The target is UPF0102 protein GPUN_2166 from Alteromonadaceae.

Target sequence: MQSDTKHDQGKRAGQVAESKAKHYLESQGLRFIMQNFRVPQGEIDLIFKDMQQWVFVEVKYRGSSIRGHAAEYFTASKRSKMNKAIMCFLQQRNLNIHHTSLRIDVIAIDDTKLTWLDSV

Starting minibinder sequence: MKMTAEEIVERQLEIVKELAPQSEDYEELEKELKKLAESGDEEALIRYMISFYERMVEKAERNGISKKSEEILFNFKVAKSNLINKLERLKR

Here is the predicted structure of the unmutated complex.
Amino acid sequence: MQSDTKHDQGKRAGQVAESKAKHYLESQGLRFIMQNFRVPQGEIDLIFKDMQQWVFVEVKYRGSSIRGHAAEYFTASKRSKMNKAIMCFLQQRNLNIHHTSLRIDVIAIDDTKLTWLDSV
Amino acid sequence: MKMTAEEIVERQLEIVKELAPQSEDYEELEKELKKLAESGDEEALIRYMISFYERMVEKAERNGISKKSEEILFNFKVAKSNLINKLERLKR
């Protein structure tokens, strides 16, 4: 009775959105590293390299919030959790934050439009 | 799409409020950032916040490092890194 729930439909839509974001960023020249990095403290949807810079990406799939308000796409709570995941990611790779160039980008997707907000 | 100056201000104030909730200088910071955004000088706005985050990092390092302050320090460094990237893109 539960297999085709609203929760499962949201998972598939999120996976489609992440795939679209991945292919888009690759088309823009970014090198894909991994997706769905998760630790107990937080998560990162997509991770890329842009030349020497690490790019950590949050993918937001929805609609009506593509009016340019970055806070609507990437809340303070989500950023805090993502930063904890970034900290863990750097530690696992023995990377020093002082010598590591990084940024956080948001890809917001609705049915007809993809918006790339860099360095949020 | 590019964030507006007002959106940049809102983002930075949100970060500072989360990381330093007892900051006595929050109202002064908000006033200064809004003044810089209204001036239309986006570079000055970004450089002001980079300098602000640098000062916060220095202050935290001078006062000693705990596990909690290490996380706060990391968050300030990430916020600074994002702004440095914005500055570089603005100057292209």

All structures and outcomes here are predictions, with no affinity measurements behind them.

In binder helix 4, Glu71 grazes target Lys84 and Met87, while Phe74 lies against target Asn83, Ile86, Met87, Leu90 and Ile97. How does the mutant E71M/F74I fare?

Result: It scores far below the starting design, which remains the incumbent. Met71 rests on target Lys84, but Ile74 reaches only Met87 and Ile97. The smaller side chain probably underfills this largely hydrophobic patch.

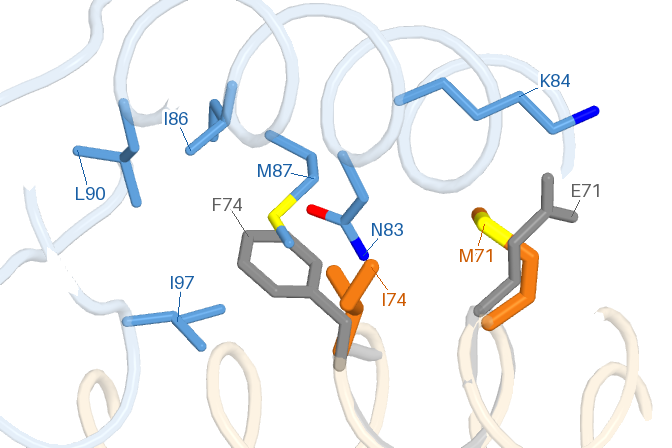
F74I and E71M near target Lys84, Met87 and Ile97, with old side chains gray, new ones orange and target residues blue. Here and below, any dashes link polar atoms that lie close in one sampled model; a bond that most other predictions lack is treated as absent in the text.

Binder Val78 sits against target Asn83, Leu102 and Ile104, and binder Lys86 hydrogen-bonds to target Ser119's backbone. What do V78S and K86L do?

Result: The score is essentially level, and the incumbent stays. Ser78 trades hydrophobic contact for a hydrogen bond to target Asn83, while Leu86 touches Ser119 without bonding. Gains and losses may cancel.

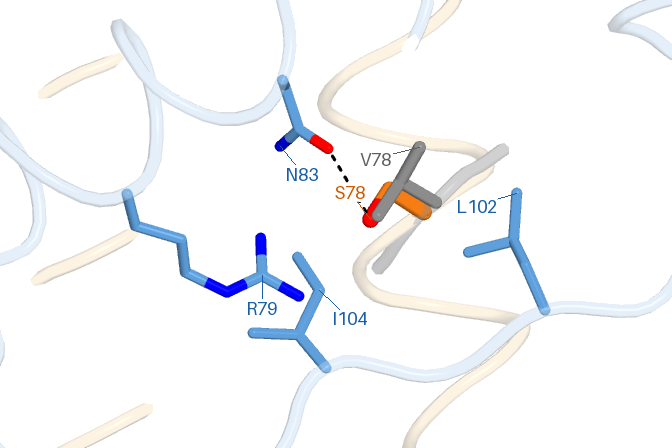
V78S beside target Asn83, Leu102 and Ile104.

Ile15, in binder helix 1, leans on target Arg79. Binder Ser81 hydrogen-bonds to target Leu102's backbone, and binder Arg89 forms a salt bridge with target Asp118. What follows from I15V, S81Y and R89K?

Result: The mutant underperforms badly in silico and yields no reliable pose. Tyrosine may be too bulky for serine's place against the target backbone.

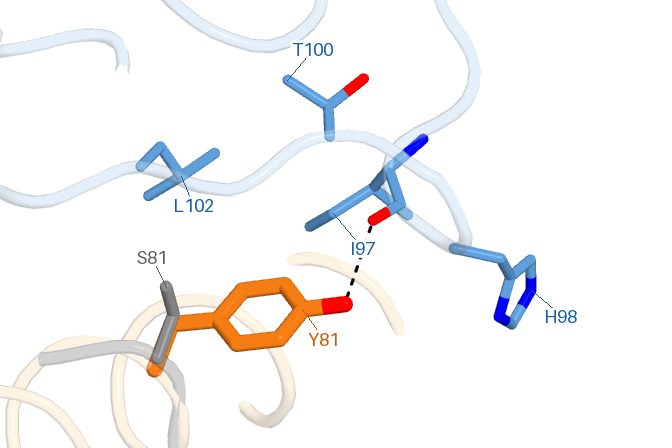
S81Y near target His98 and Leu102.

Binder Glu18 touches target Ala76, while binder Asn82 hydrogen-bonds to target Ile104's backbone and contacts Ser119. How do E18Y and N82S compare?

Result: They are expected to leave affinity about unchanged and are not kept. Tyr18 spreads over target Ala76, Ser77 and Ser80, perhaps offsetting the hydrogen bond that the shorter Ser82 loses.

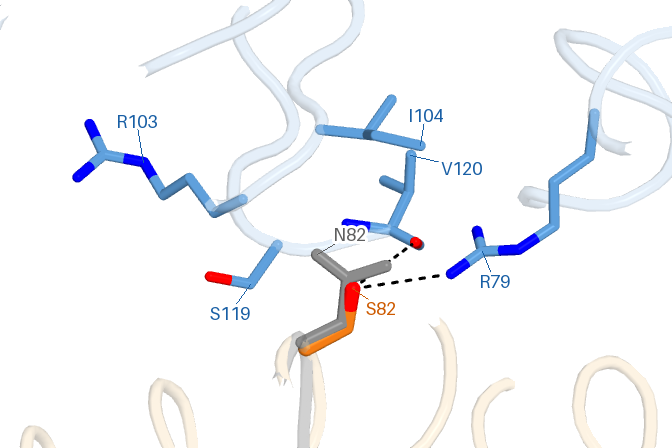
N82S beside target Ile104 and Ser119.

Binder Arg11 hydrogen-bonds to target Phe74's backbone, near the like-charged target Arg79. Binder Glu14 bonds to target Ala76's backbone, and binder Arg89 pairs with target Asp118. What about R11K, E14D and R89L?

Result: This mutant is inferior by the score. Lys11 retains both the bond and the charge conflict, while Asp14 and Leu89 only skim their partners. The lost hydrogen bond and salt bridge are plausible costs.

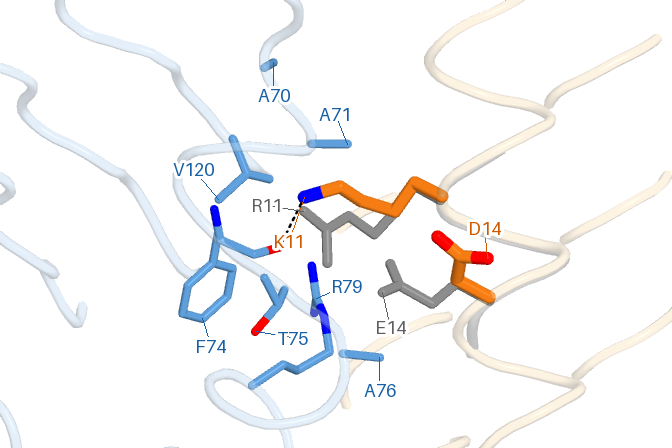
R11K and E14D near target Phe74, Ala76 and Arg79.

Binder Ile15 contacts target Arg79, binder Glu70 brushes target Met87, and binder Lys86 bonds to target Ser119. How does I15L/E70L/K86Q perform?

Result: It scores far below the incumbent. Leu15 and Gln86 preserve the old interactions, and Leu70 has no stable partner. The contacts do not explain so large a drop.

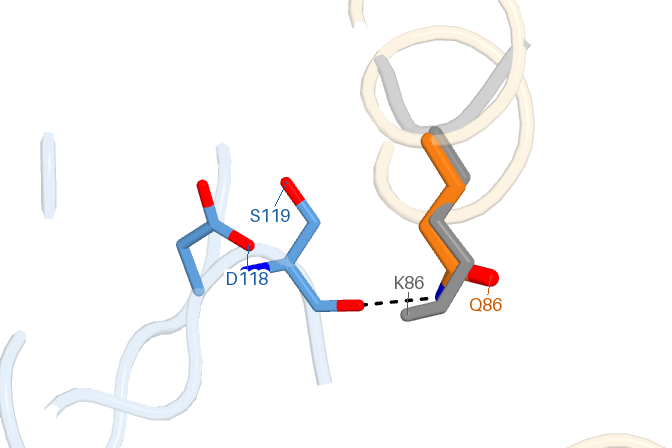
K86Q beside target Asp118 and Ser119.

Glu7, in binder helix 1, skims target Gly68, His69 and Ala70, and binder Glu71 grazes target Lys84 and Met87. What is the effect of E7D and E71P?

Result: The pair is expected to hurt. Neither new residue holds a target contact, and proline, lacking a backbone NH, may distort helix 4.

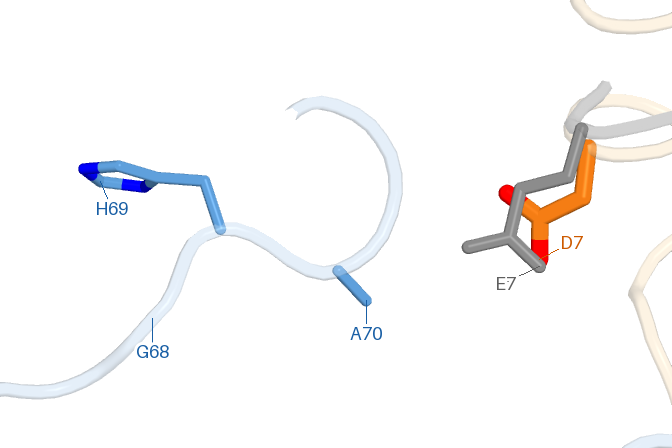
E7D near target Gly68, His69 and Ala70.

Binder Glu18 rests on target Ala76, and binder Glu71 lightly meets target Lys84 and Met87. What happens with E18H and E71F?

Result: The mutant outperforms the starting design in silico and becomes the incumbent, carrying both mutations forward. His18 touches target Ala76 and Ser77, while Phe71 covers target Ser80, Asn83, Lys84 and Met87. Broader packing on this target helix is the likely reason, though neither mutation is tested alone.

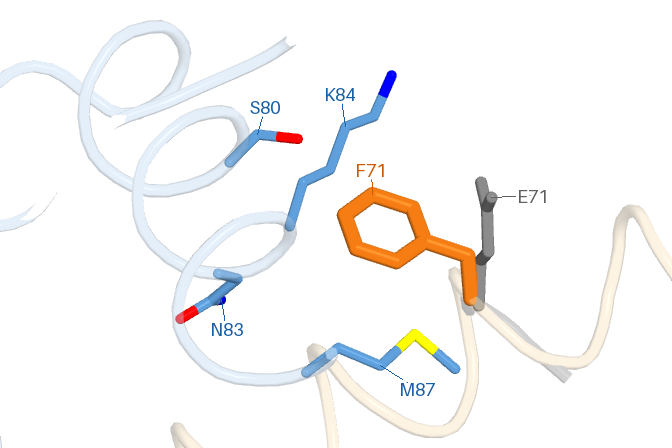
E71F beside target Ser80, Asn83, Lys84 and Met87.

Binder Glu14 bonds to target Ala76, and binder Glu70 brushes target Met87. Binder Lys77 lies against target Ile97 and hydrogen-bonds to His98. How do E14N, E70D and K77P fare?

Result: They are expected to reduce affinity sharply, and no dependable pose emerges. Proline within binder helix 4 is the leading suspect, since it could kink the main contact surface.

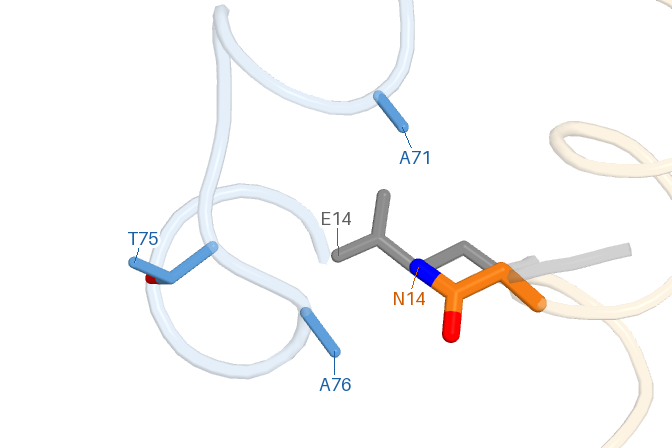
E14N near target Ala71, Thr75 and Ala76.

Binder Glu14 bonds to target Ala76's backbone, and binder Val78 nestles against target Asn83, Leu102 and Ile104. What do E14D and V78L bring?

Result: The mutant scores below the incumbent. Asp14 keeps the bond and Leu78 adds target Ile86, but binder Phe71 loses target Met87. The larger leucine may nudge the helix out of place.

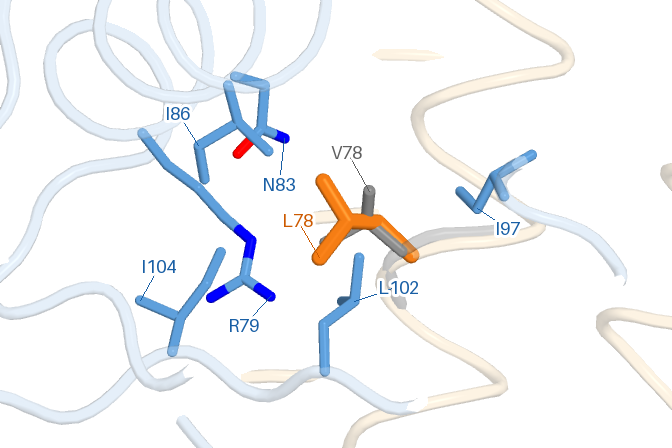
V78L among target Asn83, Ile86, Leu102 and Ile104.

Binder Glu7 skims target Gly68 to Ala70, and Glu61, in binder helix 3, just reaches target His98. How does E7P/E61K compare?

Result: It is far inferior by the score. Pro7 only grazes target His69, and Lys61 finds no steady partner. Binder Met1 loses target Thr115 and its backbone hydrogen bond with Trp116, suggesting that proline disturbs the binder's N-terminal region.

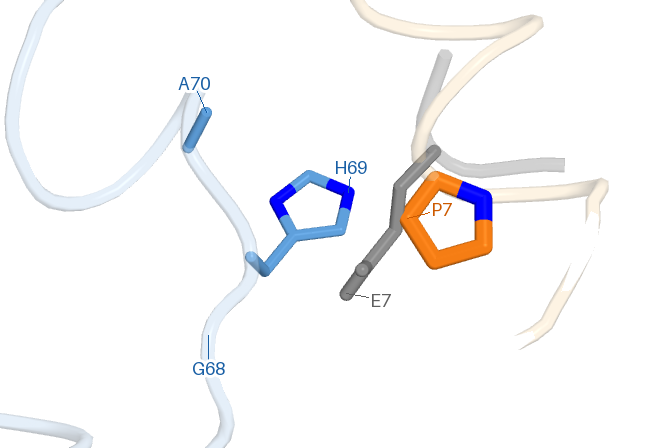
E7P near target Gly68, His69 and Ala70.

Binder Glu7 lightly touches the target around His69, and binder Glu14 bonds to target Ala76. What comes of E7Y and E14Y?

Result: The mutant underperforms by a wide margin in silico. Its pose is too uncertain for contacts to explain this, though the rings might crowd helix 1 against the target.

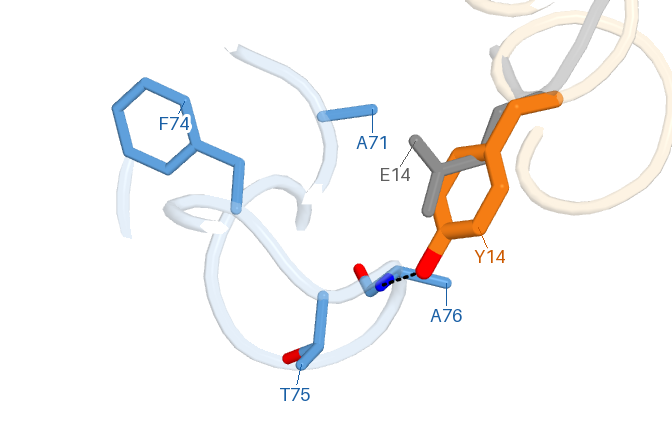
E14Y near target Ala71, Thr75 and Ala76.

Binder Phe74 covers the target patch around Ile86, Met87 and Leu90, and binder Val78 meets target Leu102 and Ile104. What about F74Y and V78M?

Result: They are expected to hurt greatly, and no trustworthy pose is found. An added hydroxyl and a longer side chain may overfill these neighboring hydrophobic sites.

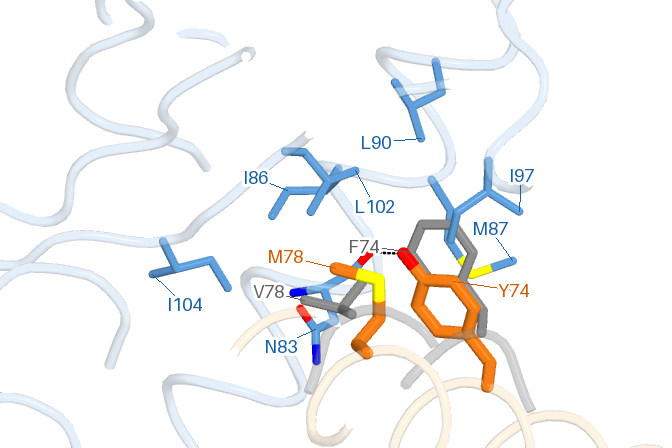
F74Y and V78M near target Ile86, Met87, Leu102 and Ile104.

Binder Ser81 and Lys86 hydrogen-bond to the backbones of target Leu102 and Ser119, respectively. How do S81E and K86V perform?

Result: The mutant falls far below the incumbent's score. Glu81 bonds to target Ser101 instead, Val86 hardly reaches Ser119, and binder Arg89 loses packing against target Asp118. Position 81 probably needs a small residue to sit close to the target strand.

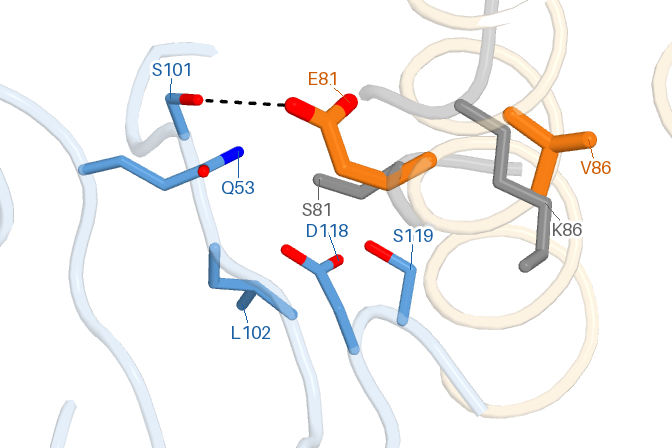
S81E and K86V near target Ser101, Leu102 and Ser119.

Binder Arg11 bonds to the backbones of target Ala70 and Phe74, while binder Phe71 covers target Ser80, Asn83, Lys84 and Met87. What follows from R11W and F71S?

Result: The pair is expected to reduce affinity. Trp11 touches a broad area, including target Ala70, Phe74, Arg79 and Val120, but Ser71 only grazes Lys84, and binder Glu14 loses target Ala76. The new packing apparently cannot repay these losses.

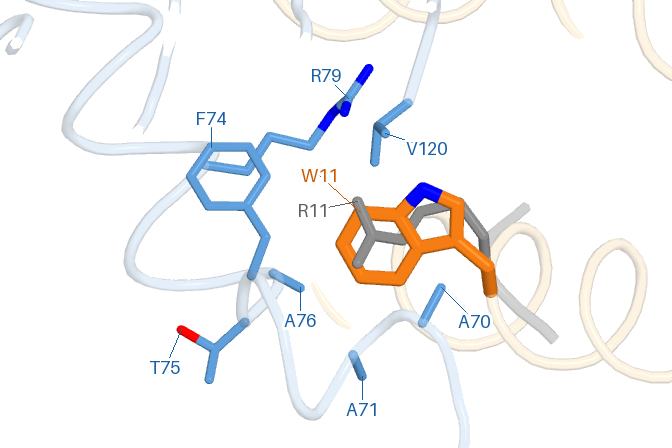
R11W among target Ala70, Phe74, Arg79 and Val120.

Binder Arg11 bonds to the target backbone near target Arg79, and binder Glu14 to target Ala76. Binder Asn85 touches target Arg103 and bonds to Ser119. How does R11I/E14N/N85S fare?

Result: It is superior by the score and becomes the incumbent, with all three mutations. Ile11 rests on target Ala71, Asn14 makes only faint contact, and Ser85 keeps asparagine's interactions. Binder Glu7 gains a bond to target Ala70's backbone and binder Glu10 reaches Ala71, although binder Phe71 loses target Met87 and binder Lys86 its bond to target Ser119. Relieving repulsion from Arg79 may contribute, but no mutation is isolated.

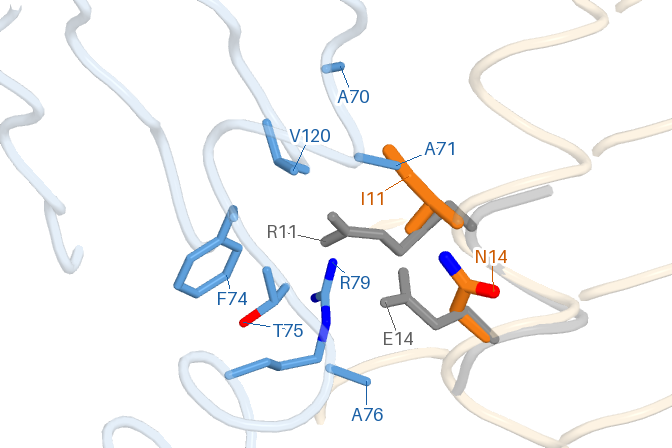
R11I and E14N near target Ala71, Ala76 and Arg79.

Binder Phe71 now touches target Asn83 and Lys84, binder Phe74 fills the patch around target Met87, and binder Arg89 pairs with target Asp118. What do F71L, F74N and R89Y do?

Result: The mutant underperforms severely in silico, with no credible pose. Polar asparagine likely suits the hydrophobic patch poorly, and tyrosine cannot form the salt bridge.

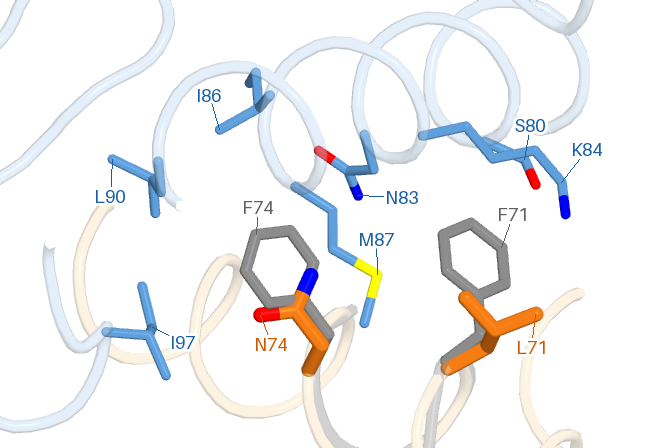
F74N and F71L, overlaid on the incumbent's pose, near target Lys84, Met87 and Leu90.

Binder Ile15 leans on target Arg79, binder Phe71 on target Asn83 and Lys84, and binder Arg89 on target Asp118. How do I15V, F71Y and R89Q compare?

Result: The mutant scores below the incumbent. Val15 keeps its contact, Tyr71 hydrogen-bonds to target Ser80, and Gln89 to target Asp118 and Ser119. These neutral bonds may not replace the salt bridge.

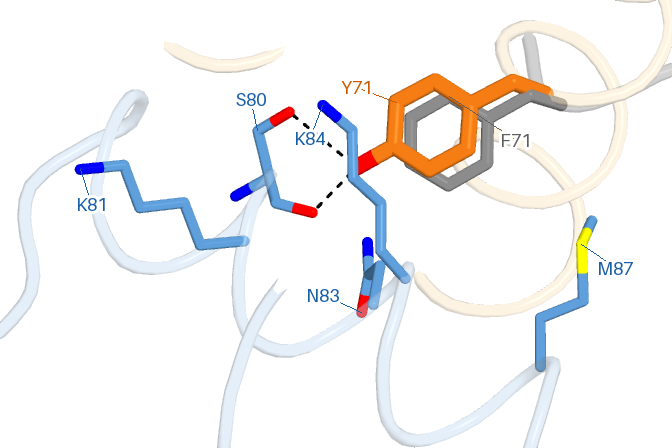
F71Y beside target Ser80, Asn83 and Lys84.

Binder Met1 touches target Thr115 and pairs backbone to backbone with Trp116. Binder Ser85 contacts target Arg103 and bonds to Ser119. What is the effect of M1L and S85T?

Result: The two designs roughly tie in silico, so the incumbent stays. Leu1 keeps the backbone bond and adds target Leu117, while Thr85 bonds to target Gln53 instead. Both swaps seem conservative enough to be tolerated.

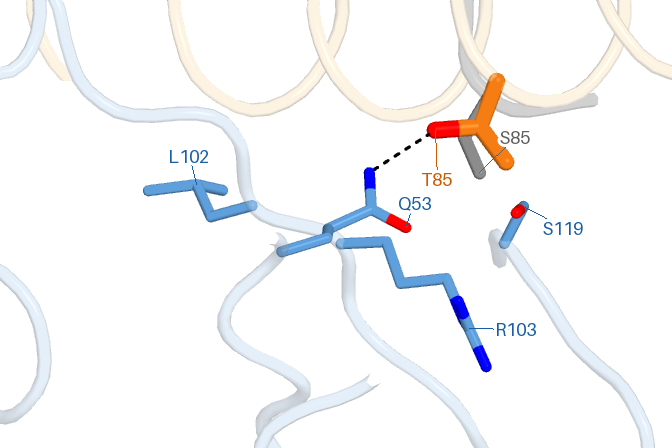
S85T near target Gln53, Arg103 and Ser119.

The best design carries R11I, E14N, E18H, E71F and N85S, and scores far above the start.

Final sequence: MKMTAEEIVEIQLNIVKHLAPQSEDYEELEKELKKLAESGDEEALIRYMISFYERMVEKAERNGISKKSEFILFNFKVAKSNLISKLERLKR

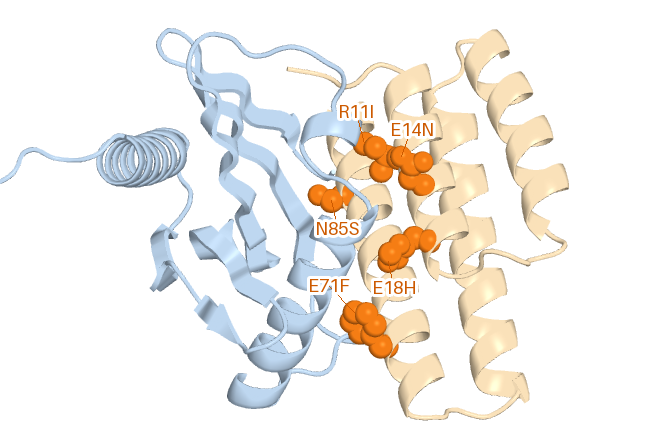
The final complex, with the target pale blue, the binder pale orange and the changed side chains as orange spheres.

The predictions favor an interface carried by binder helix 4. Phe74 fills the patch of target Ile86, Met87, Leu90 and Ile97, compact Val78 meets target Leu102 and Ile104, and Phe71 lies on target Asn83 and Lys84. Polar binder residues line up alongside: Asn75 bonds to target Asn83, Lys77 to His98, small Ser81 to Leu102's backbone, Asn82 to Ile104's backbone and Ser85 to Ser119, while positively charged Arg89 pairs with target Asp118.

At the binder's other end, the favored arrangement has Ile11 on target Ala71, Ile15 on Arg79, His18 on Ala76 and Met1's backbone bonded to Trp116. The predictions argue against helix prolines, replacing Phe74 or Arg89, enlarging positions 78 or 81, and perhaps positive charge near target Arg79. Because the mutations come in groups, each preference remains an inference.